Designing a nanobody against a Leotiomycetes inhibitor I9 domain-containing protein

Target sequence: MPEFIVAVKSGLSEEEYSKAQTHAKEKGGRIVSAFDRTGIMPGFVVDFPADSVSTLESGPHVESVEPNGEMRKQ

Starting nanobody: QVQLQESGGGLVQPGGSLRLSCTASESNPNIQYMGWYRQISGKERELVARIRVKDGRTDYSDSVKGRFTITRDNTKNTVYLQMNSLKRGDTAVYYCNAAFLYGREVDDIWGQGTQVTVSS

A model of the two together, with the target as the first chain:
């Protein structure tokens, strides 16, 4: 299953940050890693079906969804 | 190993301008964002501005919108923060930051910080 980098808005509370991740999980994704909420690049990496990327993009507080660069190496 | 070198801080009068620079020691394709934080004395460090390396998209804190501009020169691995219409409340230590994505982890590097003092 491909990995996607989900970028979220900066300045989110812990609750708001959790909601973005929970949405992805509820839609069938698996959170692989999560970044520092207070960092310059808040967000997370999620396993998700490639044909359903729009579902991730519609998540709360989500700014962008991009394929994880490692998935392009092989 | 990438290091960040900052310059441009100093003392300036209210209404004045400064331009901060931050240069990465080498080109690195894993850098995703570069930007600036500041720490006002007695407060938590806050994001001031960031720029996405891939496409140049910028984001600013509400407190600096319209006054500060972040730009990037990809040929020099350098980001700039143009600070105009400075106020006493902008007095802070400004830190350059770069975020790297290695596989599934974000790793940050920080500059040493440069003092900006707005005082008459």
């Amino acid at each position: 299953m491909p990995e996607f980098i989900v970028a979220v808005k900066s300045g989110l509370s812990e609750e708001e940050y959790s909601k973005a991740q929970t949405h992805a999980k509820e839609k069938g994704g698996r959170i692989v890693s999560a970044f520092d909420r207070t960092g310059i690049m808040p967000g997370f990496v999620v396993d998700f079906p490639a044909d359903s990327v729009s579902t991730l993009e519609s998540g709360p507080h989500v700014e962008s969804v991009e394929p994880n660069g490692e998935m392009r190496k092989q | 190993q990438v290091q960040l070198q900052e310059s441009g801080g100093g003392l300036v009068q209210p209404g004045g301008s400064l331009r901060l620079s931050c240069t990465a020691s080498e080109s690195n394709p894993n850098i995703q964002y570069m930007g600036w934080y500041r720490q006002i004395s007695g407060k938590e460090r806050e994001l001031v501005a960031r720029i996405r390396v891939k496409d140049g998209r910028t984001d600013y804190s509400d407190s600096v919108k319209g006054r500060f501009t972040i730009t990037r020169d990809n040929t020099k691995n350098t980001v700039y923060l143009q600070m105009n219409s400075l106020k006493r409340g902008d007095t802070a230590v400004y830190y350059c930051n770069a975020a790297f994505l290695y596989g599934r982890e974000v790793d940050d590097i920080w500059g040493q910080g440069t003092q900006v003092t707005v005082s008459s």

The site combines a target loop carrying hydrophobic F35, I40 and M41 with strands bearing acidic E3, E63 and E66. Initially, binder Y33, Y37, L47, R50 and N97 surround target I40, while CDR2 offers positive charges to target E63 and E66. Numbering is sequential along each chain, not by an antibody scheme.

All structures and binding outcomes here are computational estimates, not measurements. Each variant is built on and compared with the current lead, initially the starting nanobody.

What does Q32->S/K54->R/R57->T/E105->Y do?

Result: Predicted affinity is lower. In the current lead, Q32 rests on target M41, while K54 and R57 form salt bridges with target E66 and E63. Threonine cannot keep the latter bridge, but the variant has no reliable modelled position, so the cause is uncertain.

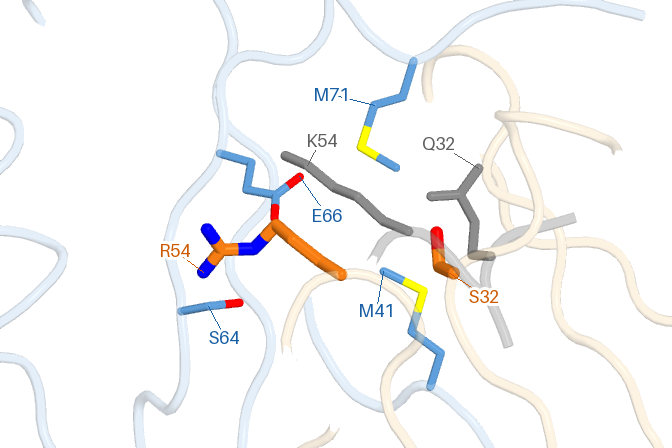
K54->R and Q32->S near target M41 and E66, with old side chains gray, new ones orange and target residues blue. Throughout, dashed lines are the polar contacts of just the one model drawn; the description keeps to bonds found in a majority of the models.

How does D108->Y fare?

Result: It is predicted to boost binding greatly, and becomes the current lead. This CDR3 aspartate only grazes target I40, whereas tyrosine lies against target D36, G39 and I40. Binder A99 also gains contact with target M41. A large uncharged side chain probably suits this partly hydrophobic, partly acidic loop better than an acid does.

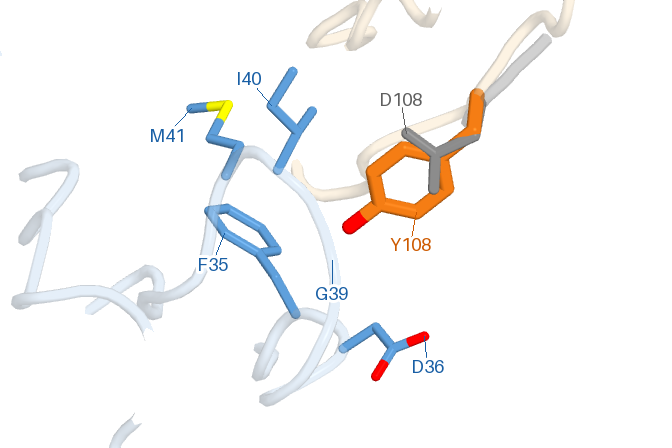
D108->Y beside target D36, G39 and I40.

What about the CDR3 charge reversal R104->E?

Result: Predicted affinity is about the same, and the current lead stays. A salt bridge with target E3 gives way to neighboring like charges, but the backbone hydrogen bond to target S33 survives, and packing extends from target E3 and V32 to V45. These contacts may matter more than charge.

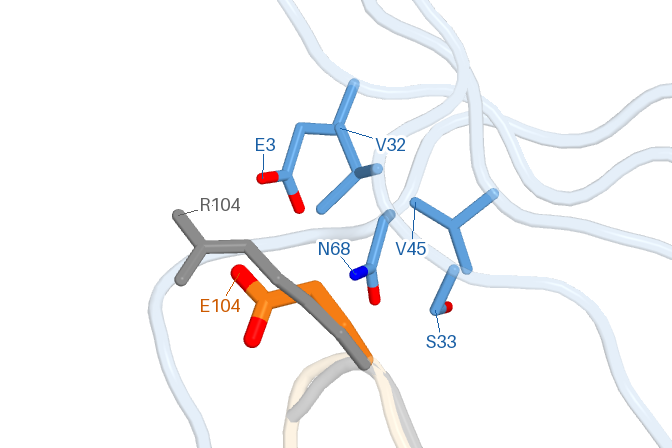
R104->E near target E3, V32, S33 and V45.

What follows from R50->Y/N97->R/R104->S?

Result: The combination is expected to hurt badly. Beforehand, R50 and N97 touch target I40, and R50 and R104 pair with target E63 and E3. No dependable complex emerges afterward. Losing those charges or crowding I40 with arginine could contribute.

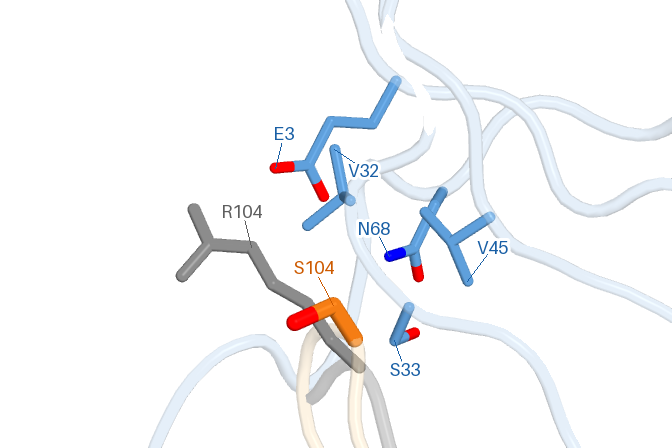
R104->S near target E3, V32 and S33.

How does A99->W affect the design?

Result: Predicted affinity is far lower. This CDR3 alanine sits against target M41, and with tryptophan the nanobody cannot be placed reliably. The lone substitution suggests there is too little room for a large ring.

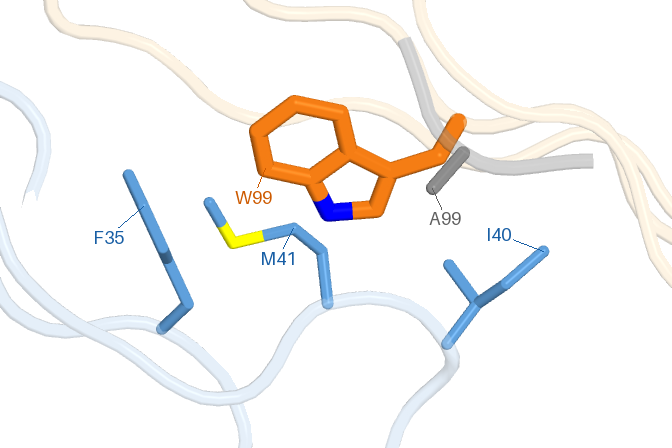
A99->W beside target F35, I40 and M41.

What happens with M34->I/R50->K/D55->N/R104->E?

Result: This set is expected to help, and becomes the current lead. In CDR2, K50 keeps arginine's packing and hydrogen bond to the backbone of target I40, trading the target E63 salt bridge for a hydrogen bond to target S10. Binder positions 34 and 55 make little or no contact either way, and E104 sits near target acids E3 and E70. Binder L47, K54 and Y108 lose some packing, so the contacts do not clearly explain the gain.

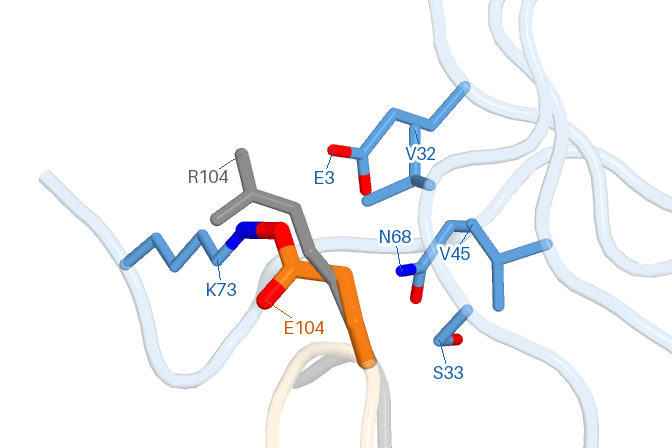
R104->E among target E3, V32, S33 and V45.

Where does Y33->N/K54->T/D59->T take the design?

Result: Predicted affinity is higher, making this the current lead. In CDR1, N33 retains packing on target I40 and M41 and adds a hydrogen bond to the I40 backbone. In CDR2, T54 replaces a salt bridge to target E66 with a hydrogen bond, and T59 removes a negative charge beside target E63. Binder N97 also regains contact with target I40. Added hydrogen bonding and reduced repulsion may both contribute, though neither is isolated.

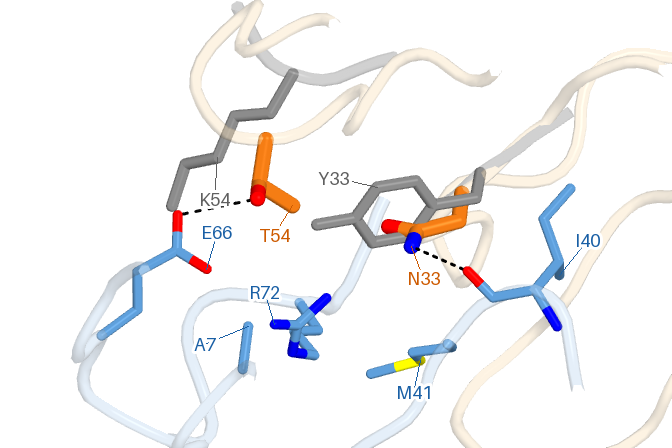
Y33->N and K54->T near target I40, M41 and E66.

What is the effect of P29->A/I34->V/Y108->R?

Result: It is predicted to diminish binding sharply. Binder positions 29 and 34 hardly reach the target before or after. R108 forms a salt bridge with target D36 but gives up tyrosine's packing on D36 and I40. Charge pairing may be a poor replacement here, although the CDR1 substitutions could act indirectly.

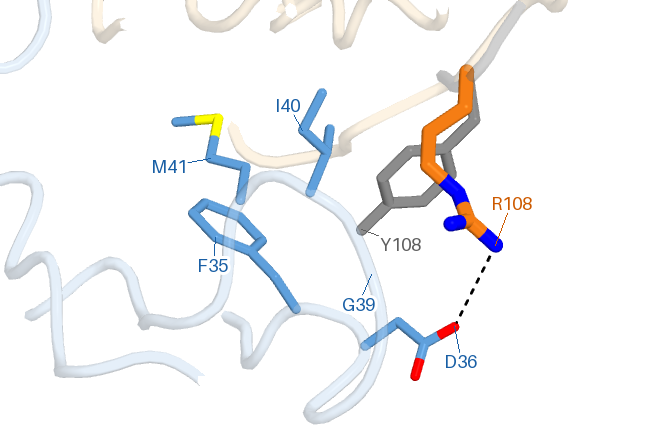
Y108->R beside target D36 and I40.

How about T54->N/G103->E/V106->F?

Result: Predicted affinity falls steeply. In the current lead, T54 hydrogen-bonds to target E66, the G103 backbone bonds to target N68, and V106 meets target F35. The variant's placement is unresolved. An extra acid near an acidic surface, or excess bulk against F35, might be responsible.

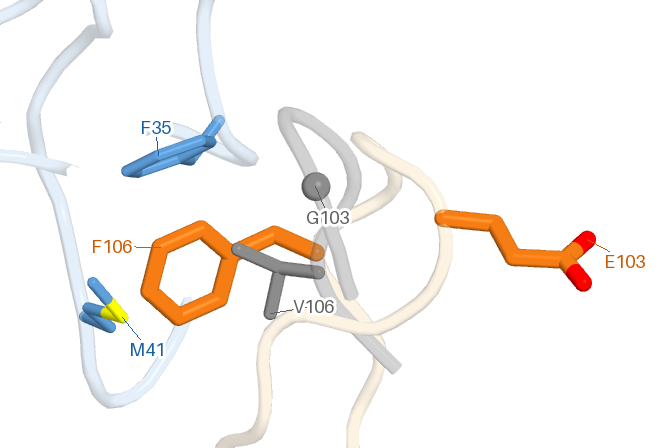
V106->F and G103->E near target F35 and M41, with the variant laid onto the earlier design's pose.

What comes of R52->W/L101->F/Y108->G?

Result: These substitutions are expected to hurt greatly. They replace side chains that bridge to target E66 (R52), cover target I5 and F35 (L101), and lean on target D36 and I40 (Y108). With no trustworthy model of the new complex, their effects cannot be separated.

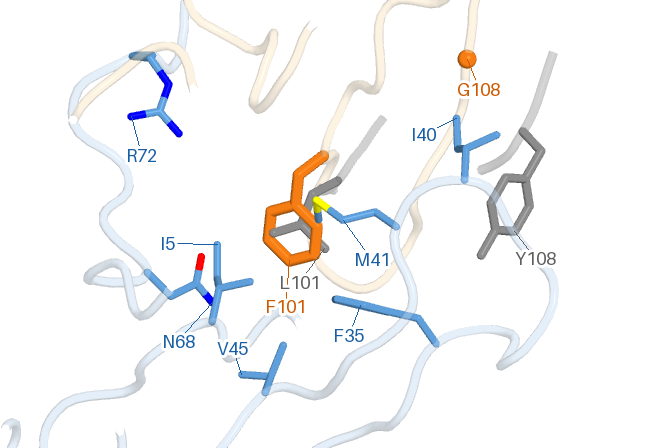
L101->F and Y108->G near target I5, F35 and I40.

How does R52->Y/N55->V/N97->L compare?

Result: Predicted affinity is much lower. Y52 exchanges the target E66 salt bridge for packing on target A7, E63 and S64 and a hydrogen bond to E63. V55 now rests on target E66, and L97 keeps contact with target I40. However, binder N33 loses its hold on target I40 and M41, suggesting that the new contacts come at the expense of the fit around that loop.

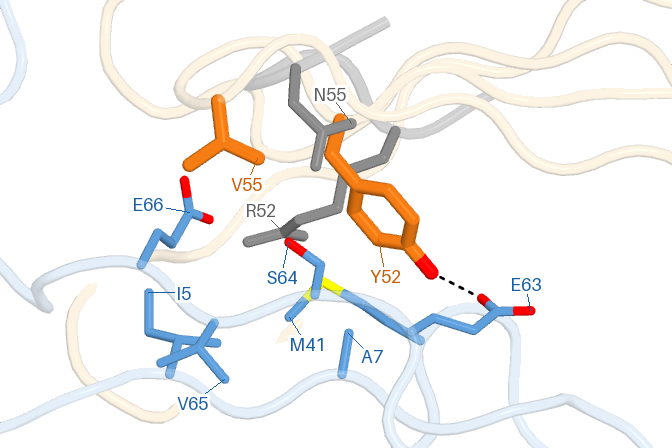
R52->Y and N55->V near target A7, E63, S64 and E66.

What does the reversion E104->R do?

Result: Little changes in predicted binding, so E104 stays. Arginine restores the salt bridge to target E3 and loses packing on target V45, while the backbone bond to target S33 persists. Again, charge seems secondary here.

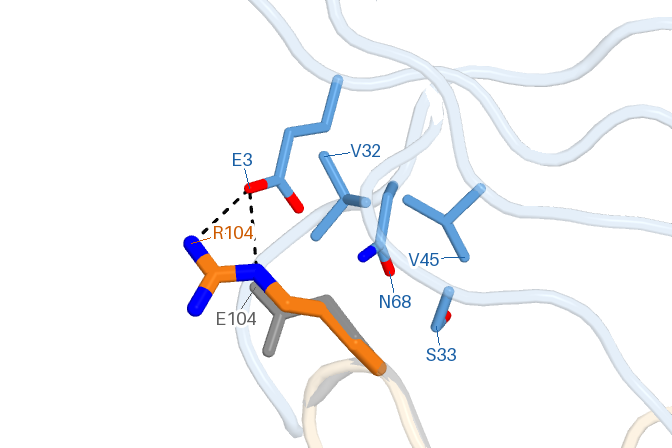
E104->R near target E3, S33 and V45.

What happens with N33->Y/K50->R/E104->H/Y108->N?

Result: A large drop in affinity is predicted. Y33 loses asparagine's contacts with target I40. R50 bridges to target E63 but loses the target S10 bond and I40 packing. H104 hydrogen-bonds to target E3 instead of S33, and N108 keeps contact with target I40 but not D36. Binder Y37 also loses its bond to the target I40 backbone, and R57 its salt bridge, so the damage appears widely spread.

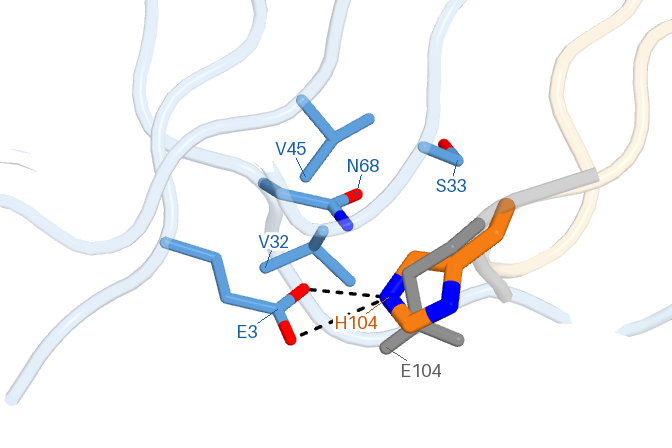
E104->H near target E3, V32 and V45.

How does G103->Y fare?

Result: Predicted affinity is essentially unchanged, and glycine is kept. Tyrosine preserves the backbone hydrogen bond to target N68 and adds contact with target K73. This CDR3 position apparently has room for a ring but gains little from it.

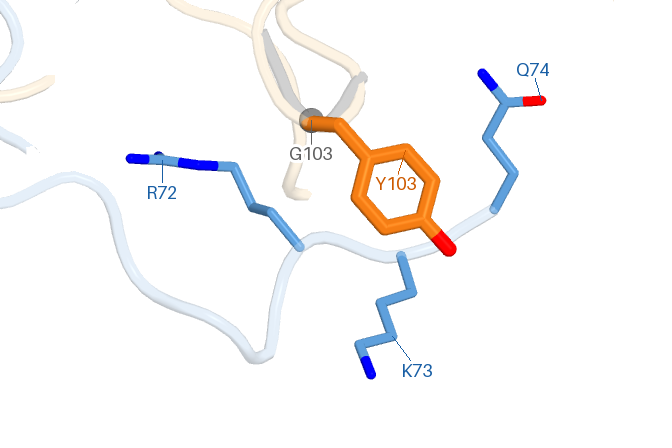
G103->Y beside target R72, K73 and Q74.

What about R52->E/N97->F/L101->I/E104->R?

Result: The set is predicted to diminish binding severely. Beforehand, R52 pairs with target E66, N97 touches target I40, and L101 covers target I5 and F35. The new arrangement is uncertain, though E52 could repel target E66. Since E104->R alone is neutral, the other substitutions are likelier causes.

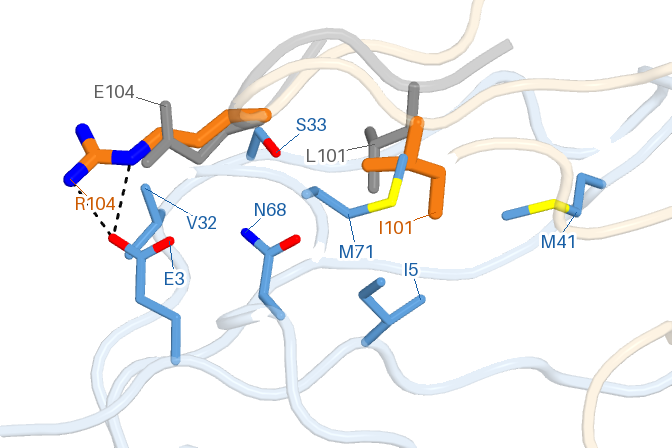
E104->R and L101->I near target E3, I5 and V32.

What is the effect of Y108->I?

Result: Binding is expected to stay about level, and tyrosine remains. Isoleucine only brushes target I40, without tyrosine's packing on target D36 and I40. That packing therefore seems dispensable, and the earlier gain at this position may owe more to replacing aspartate with a sizeable uncharged residue.

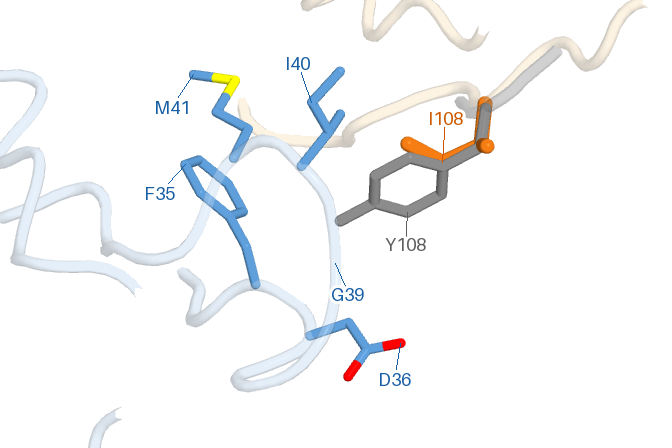
Y108->I beside target D36, G39 and I40.

The best design overall carries Y33->N/M34->I/R50->K/K54->T/D55->N/D59->T/R104->E/D108->Y, and its predicted affinity is far higher than the starting nanobody's.

Final sequence: QVQLQESGGGLVQPGGSLRLSCTASESNPNIQNIGWYRQISGKERELVAKIRVTNGRTTYSDSVKGRFTITRDNTKNTVYLQMNSLKRGDTAVYYCNAAFLYGEEVDYIWGQGTQVTVSS

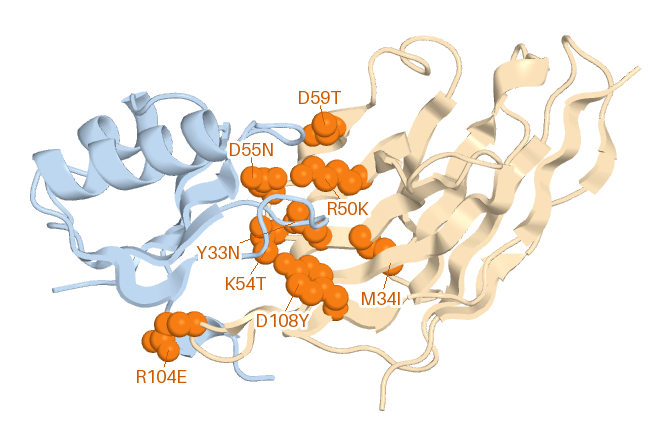
The whole final complex, with the target pale blue, the binder pale orange and side chains that differ from the start as orange spheres.

The predictions favor a close fit around target I40 and M41. Binder N33, Y37 and K50 combine packing with hydrogen bonds to that loop's backbone, supported by Q32, N97 and a small A99. Hydrophobic L101 and V106 cover target F35, while position 108 does best with a sizeable uncharged residue such as tyrosine or isoleucine. Facing target E63 and E66, the favored design has positive R52 and R57 and neutral, polar T54 and T59. Binder positions 103 and 104 bond through their backbones and are more permissive, accepting glycine or tyrosine and either charge, respectively.

The predictions argue against tryptophan at 99 and aspartate at 108. Replacing R52 or enlarging N97 also looks risky, though that evidence comes only from combined substitutions.